Shaping a nanobody for a sensor histidine kinase

The starting design is a 122-residue nanobody that sits across strands of its target, a sensor histidine kinase sequence from a Bacillota bacterium. All structures and binding effects here are model predictions, and experiments might show otherwise.

Target: MLQERLKIQDILFELIHNSMRAKATRINIEIADLGDTVRLTVEDNGEGIEPQKAARLEAALNSGRRDELEILAGADHTRTGLRMVGFMTDKAQLESTPGVGTKIVIYRNKTTDH

Starting nanobody: QVQLQESGGGLVQAGGSLRLSCAVSGSTSGIIETGWYRQAPGKQREFVASILNDGDTLYRDSVKGRFTISRDNAKNTVYLQMNSLKPEDTAVYYCNANSLKITPGGGSSNYWGQGTQVTVSS

The predicted pose of the binder on its target:
Amino acid sequence: MLQERLKIQDILFELIHNSMRAKATRINIEIADLGDTVRLTVEDNGEGIEPQKAARLEAALNSGRRDELEILAGADHTRTGLRMVGFMTDKAQLESTPGVGTKIVIYRNKTTDH
Amino acid sequence: QVQLQESGGGLVQAGGSLRLSCAVSGSTSGIIETGWYRQAPGKQREFVASILNDGDTLYRDSVKGRFTISRDNAKNTVYLQMNSLKPEDTAVYYCNANSLKITPGGGSSNYWGQGTQVTVSS
């Protein structure tokens, strides 16, 4: 529970930062506890992302959860924030339209503490 | 716009079974998750089960092994098979669809049905 809270904070930090760099003036956030899985949704009204770049970012978000890299990612936020989110995420979906905004939905399975 | 219509609720004895249906229509291409929530009198609405657009399923712990969610893509219908029902499963069951579509005005992308009553007698 506490370790999952810290990971959720790390993921949200990167997603919010991404929306702010896109010059969003509105960011909507939903955190849904679905039992063994948490769903995080971040939607913004920022600049949006071109289709080819959006597809590459969605692929990076789905590149595979890496628990060993999660520990390092939490300590080092220096580069490629969305790639780090991918290492902490079991599934992600991204919708983005230039001039409209971006929506990212991620699913993270909770790690068993006991 | 997405429309959800539930059916299949009713009165059943403990240990019995029901199958709920949710017919999904309208602008469905952006839906990434369809599922069920329930609300008993005086309680908050709670997650029950959902199925993602890739076919993966999620369940509340208390219903795992008893409830099964499934989807018929040809009919755009999501089913909740509820077995081994208990009195504590008594609630209004709501179908819910979560959309990836961006809401320019900042509104919700969750769509809700009207609900169907499930009553489990002891």
């Amino acid at each position: 529970m506490l370790q999952e809270r810290l990971k959720i904070q790390d993921i949200l930090f990167e997603l919010i930062h991404n929306s702010m760099r896109a010059k969003a003036t509105r960011i909507n956030i939903e955190i849904a506890d679905l039992g063994d899985t948490v769903r995080l949704t971040v939607e913004d009204n920022g600049e949006g992302i071109e289709p080819q770049k959006a597809a590459r970012l969605e692929a990076a978000l789905n590149s595979g959860r890496r628990d060993e890299l999660e520990i390092l990612a939490g300590a080092d936020h220096t580069r490629t924030g969305l790639r780090m989110v991918g290492f902490m995420t079991d599934k992600a979906q991204l919708e983005s339209t230039p001039g409209v905004g971006t929506k990212i939905v991620i699913y993270r399975n909770k790690t068993t503490d006991h | 716009q997405v429309q959800l219509q539930e059916s299949g609720g009713g009165l059943v004895q403990a240990g019995g079974s029901l199958r709920l249906s949710c017919a999904v229509s309208g602008s469905t291409s952006g839906i990434i998750e369809t599922g069920w929530y329930r609300q008993a009198p005086g309680k908050q609405r709670e997650f029950v089960a959902s199925i993602l657009n890739d076919g993966d399923t999620l369940y509340r712990d208390s219903v795992k092994g008893r409830f099964t969610i499934s989807r018929d893509n040809a009919k755009n219908t999501v089913y909740l098979q509820m077995n081994s029902l208990k009195p504590e499963d008594t609630a209004v069951y709501y179908c819910n669809a979560n959309s990836l579509k961006i809401t320019p005005g900042g509104g919700s992308s969750n769509y809700w049905g009207q609900g169907t009553q499930v009553t489990v007698s002891s």

Numbering runs sequentially along each chain, without an antibody scheme. In the binder's CDR1, I32 rests on target Q93 and V105, and E33 forms a salt bridge with target R39. CDR2 gathers around target K91 and Y107, while CDR3 reaches target E43 and the stretch from Q93 to V105.

Can N to T at position 53, with S to Q at 99, be regarded as beneficial for engaging the target? No, the pair is predicted to be inconsequential. In CDR2, threonine gives up a hydrogen bond to target Q93, at little apparent cost. In CDR3, position 99 bonds to target K103 through its backbone, which glutamine preserves. The starting design remains the current lead.

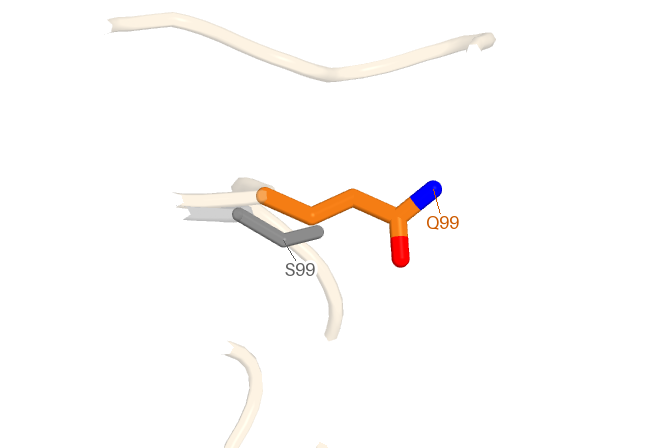
The S to Q swap at binder position 99, with the old side chain gray and the new one orange; target residues, blue in the close-ups, are too distant to appear here. The close-ups each come from a single predicted structure, whose polar contacts are dashed; the text counts only contacts that most of the models share.

Does the variant with I to V at position 32 and L to S at 100 bind less well than the current lead? Yes, far less well by prediction, with no reliable placement on the target. Binder I32 and L100 both covered target Q93 and V105. Shrinking both plausibly uncovers that patch, and neither swap is kept.

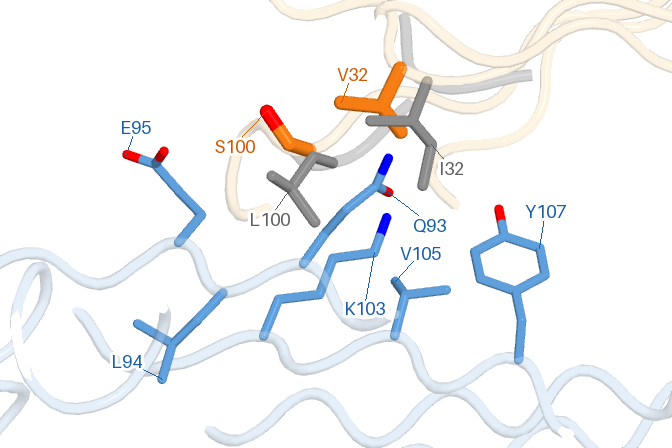
Binder swaps I to V at 32 and L to S at 100, near target Q93, L94, E95 and V105.

Does L to V at position 100 damage binding? It does; predicted binding suffers. Leucine spans target Q93, L94, E95 and V105, whereas valine reaches only E95. Being hydrophobic seems insufficient without the length, so leucine stays.

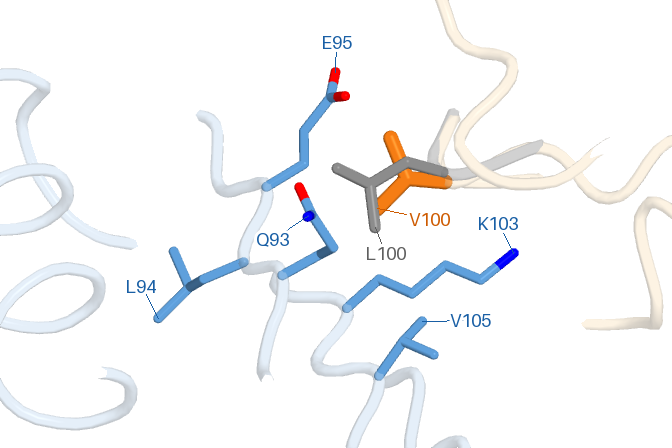
L to V at binder position 100, near target Q93, L94, E95 and V105.

Do L to I at position 52 and Y to G at 59 loosen the binder's hold? No, the modelled hold becomes firmer. Isoleucine lies against target K91 and Y107, as leucine did. Glycine grazes target L34, like the tyrosine before it, and also D36. These similar contacts do not explain the gain, but both CDR2 swaps enter the current lead.

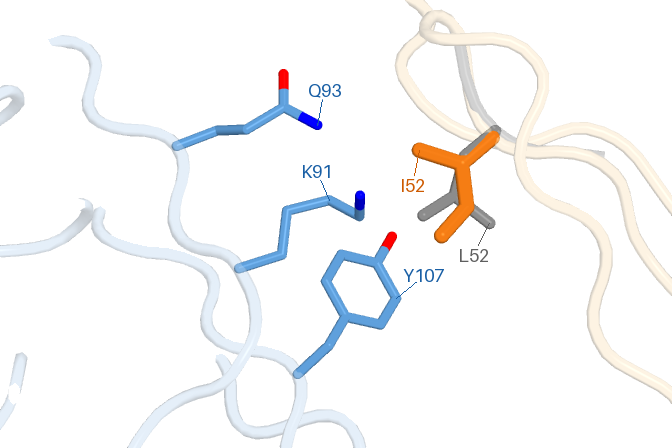
L to I at binder position 52, beside target K91, Q93 and Y107.

What happens to binding with D to Y at position 54 and N to D at 98? It is predicted to fall steeply, and no dependable pose emerges. Binder D54 had a salt bridge with target K91 that tyrosine cannot make. Binder N98 lay near target E30, which could repel an aspartate. Either may contribute, and both are dropped.

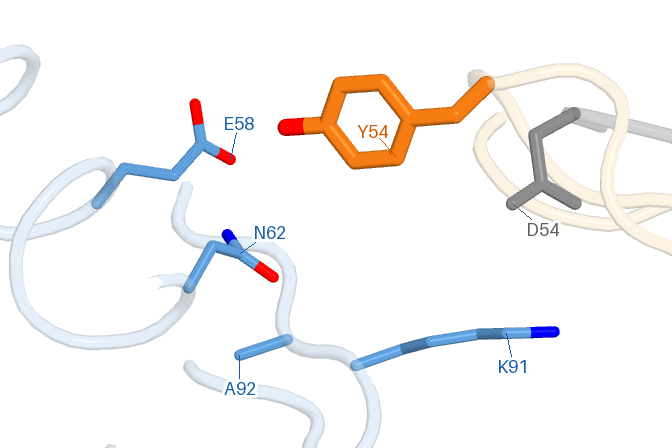
D to Y at binder position 54, with target E58, N62, K91 and A92.

Can E to M at position 33, with L to K at 100, be considered beneficial? No, the pair is computed to be highly detrimental, leaving the pose uncertain. Methionine cannot replace glutamate's salt bridge to target R39 or its hydrogen bond to Y107. Lysine brings charge where leucine lay against target V105 and its neighbors. The current lead stands.

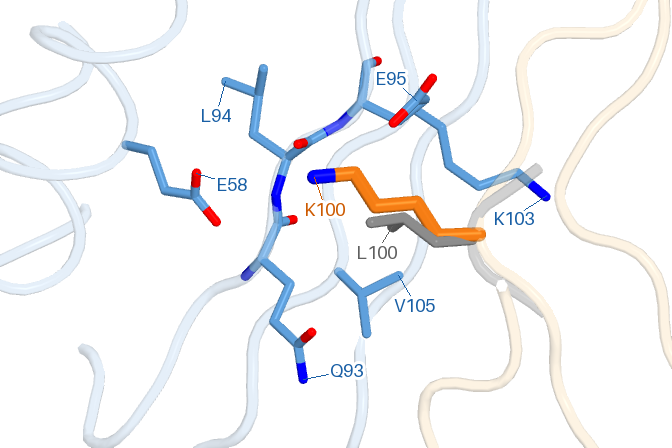
L to K at binder position 100, overlaid on the earlier pose near target Q93, E95 and V105.

Does the variant with G to S at position 59 and S to K at 99 bind less well? Yes, less well in the model. Serine 59 only skims the target's loop from L34 to D36. Position 99 loses its backbone bond to target K103, perhaps because two lysines repel. Binder L100 also slips off target V105, and binder I102 off E43. Neither swap is retained.

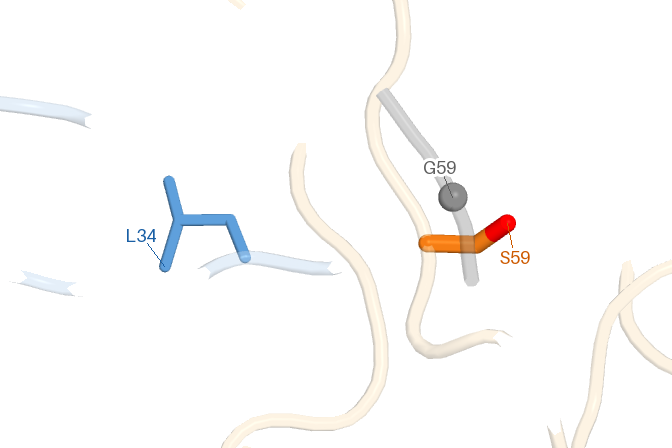
G to S at binder position 59, near target L34.

Does N to H at position 110 damage binding? It doesn't; predicted binding improves. Both side chains hydrogen-bond to target E30 from CDR3. Histidine's ring may present that bond more favorably, though the contacts do not settle why. H110 joins the current lead.

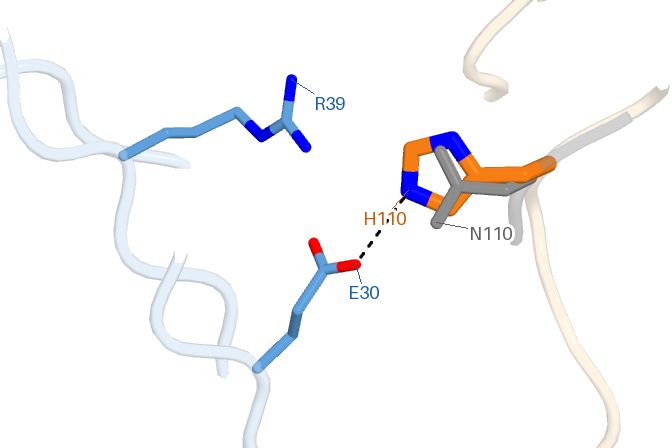
N to H at binder position 110, beside target E30 and R39.

Does H to D at position 110 reduce the binder's hold? Yes, the predicted hold is reduced. A negative charge beside target E30 replaces the hydrogen bond, so repulsion is a likely cause. Binder L100 also loses a contact with target K103. Histidine stays.

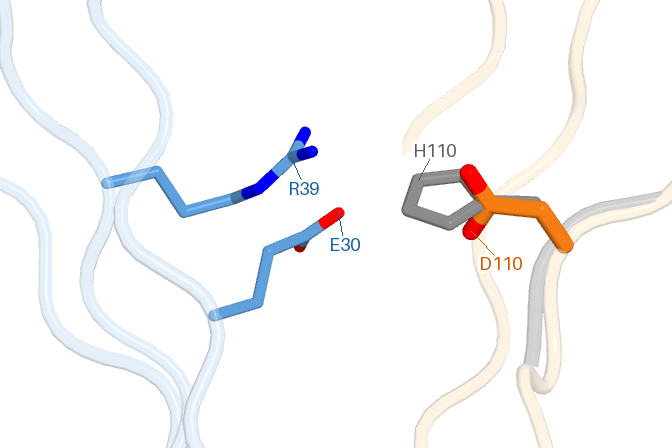
H to D at binder position 110, beside target E30 and R39.

What happens to binding with T to K at position 103 and H to F at 110? It is expected to drop sharply. Binder position 103 loses its backbone bond to target E43, and phenylalanine touches target E30 but cannot hydrogen-bond to it. Around target K103, bonds from binder K101 and S109 vanish while binder N98 and I102 gain contacts. The lost bonds plausibly outweigh these gains, and both swaps are discarded.

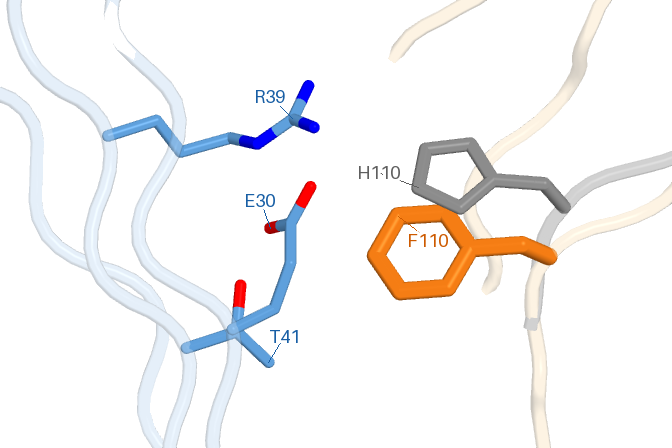
H to F at binder position 110, near target E30, R39 and T41.

Can I to R at position 52, with P to T at 104, be regarded as beneficial? No, the prediction is much worse, with no trustworthy pose. Arginine puts a long, positive side chain where isoleucine met target K91 and Y107. Proline only brushed target R26 but may have stiffened CDR3. The current lead is unchanged.

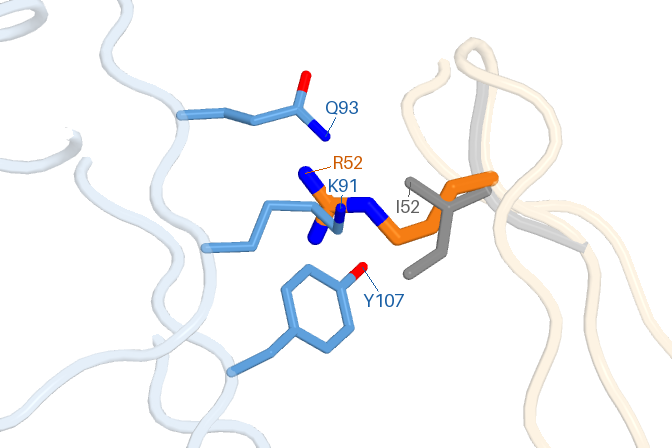
I to R at binder position 52, overlaid on the earlier pose near target K91, Q93 and Y107.

Does the variant with I to W at position 52 and L to K at 100 bind less well? Yes, far less well in the model. Tryptophan adds target Q93 to its contacts, but lysine keeps only E95. The binder shifts, gaining framework contacts with target L34 and R39 while losing others, including its E33 salt bridge to R39. Bulk at 52 or charge at 100 could be responsible, and neither is kept.

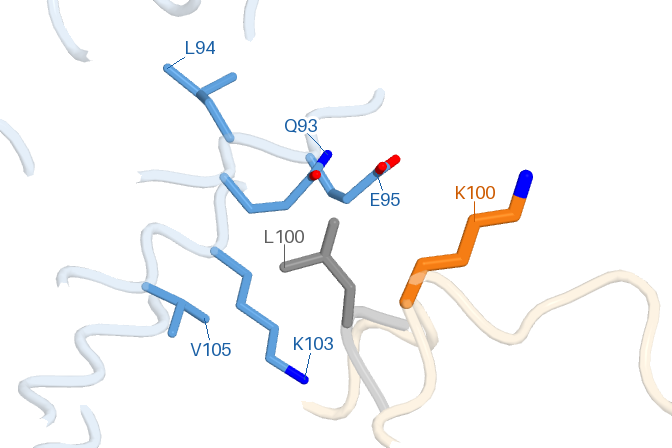
L to K at binder position 100, near target Q93, L94, E95 and V105.

Does N to D at position 98, on its own, damage binding? It does; computed binding suffers. Asparagine lightly touched target R39, while aspartate sits close to target E30. As at binder position 110, like charges probably repel, and the swap is set aside.

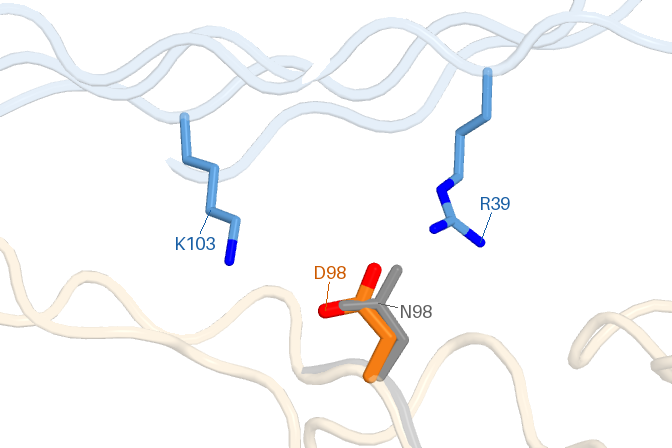
N to D at binder position 98, near target R39 and K103.

Does I to V at position 32, by itself, loosen the hold? Yes, the modelled hold weakens. Valine still meets target Q93 but no longer V105. One extra carbon appears to matter for covering this hydrophobic spot, so isoleucine stays.

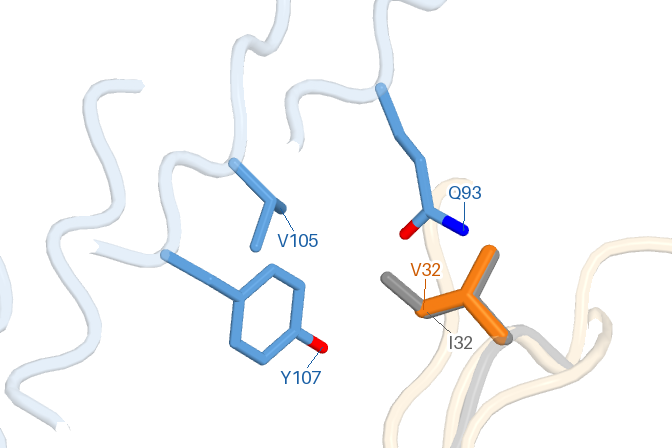
I to V at binder position 32, near target Q93, V105 and Y107.

What happens to binding with N to F at position 98 and I to L at 102? It is predicted to rise. Where asparagine hardly reached target R39, phenylalanine lies across R39, T41 and V105. Leucine keeps isoleucine's contacts with target E43, E95 and V100 to T102, and adds S96, T97 and K103. Broader packing probably helps, though the credit cannot be divided. Both enter the current lead.

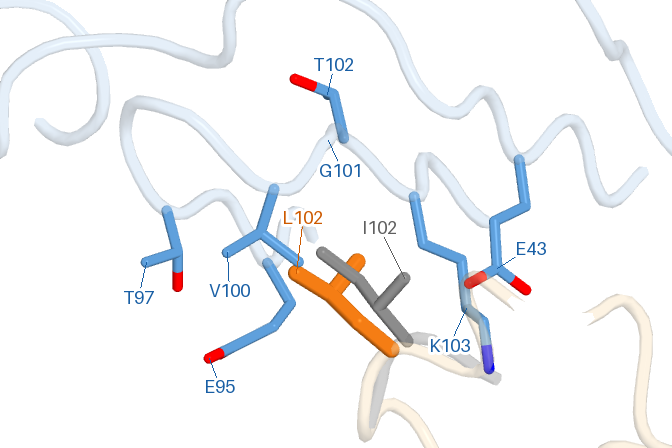
I to L at binder position 102, among target E43, E95, T97 and V100 to K103.

Can G to S at position 59, with P to A at 104, be considered beneficial? No, the predicted effect is inconsequential. Serine skims the same target loop as glycine. Position 104 loses a backbone bond to target R26, while binder G105 gains one to target N28, possibly compensating. Neither swap is adopted.

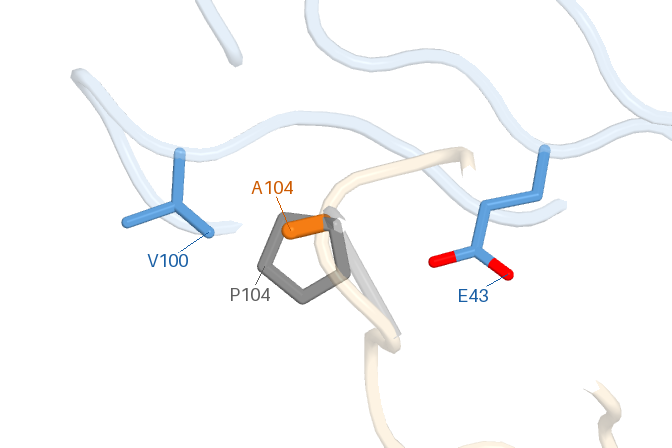
P to A at binder position 104, near target E43 and V100.

Does the variant with I to V at position 52 bind less well? No, about as well by prediction. Valine still reaches target K91 and Y107, although binder E33 stops packing against Y107. A smaller branched side chain seems adequate here, but the current lead keeps isoleucine.

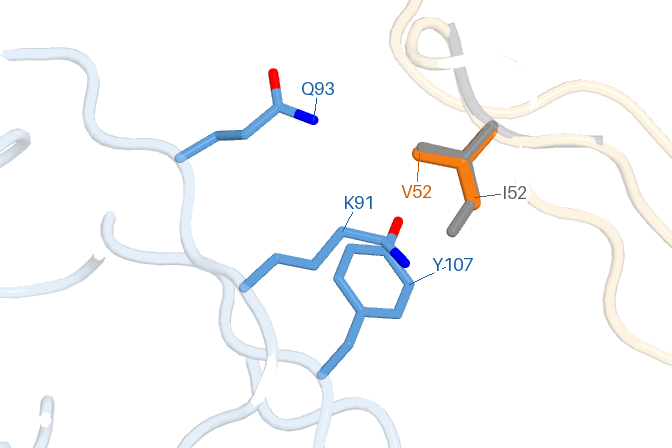
I to V at binder position 52, beside target K91, Q93 and Y107.

The best design overall carries I52, G59, F98, L102 and H110. It is predicted to bind far better than the start, with a confidently modelled interface.

Final nanobody: QVQLQESGGGLVQAGGSLRLSCAVSGSTSGIIETGWYRQAPGKQREFVASIINDGDTLGRDSVKGRFTISRDNAKNTVYLQMNSLKPEDTAVYYCNAFSLKLTPGGGSSHYWGQGTQVTVSS

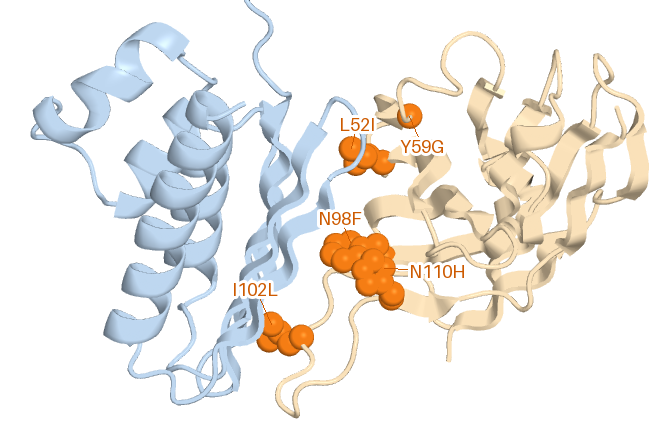
The final complex, with the target pale blue, the binder pale orange and side chains that differ from the start as orange spheres.

The predictions favor hydrophobic coverage of the target's strands. Binder I32 and L100 need enough reach to meet target V105, and valine falls short at both. F98 and L102 together extend that coverage. Binder position 52 suits a modest aliphatic side chain against target K91 and Y107.

Around this packing, the favored design keeps complementary polar partners: binder E33 for target R39, D54 and D56 for target K91, and H110 for target E30, along with CDR3 backbone bonds to target E43 and K103. The predictions argue against aspartate at binder 98 or 110, near target E30. Arginine or tryptophan at binder 52 and lysine at 99, 100 or 103 also merit caution, though each fares poorly only as part of a pair, without a test on its own.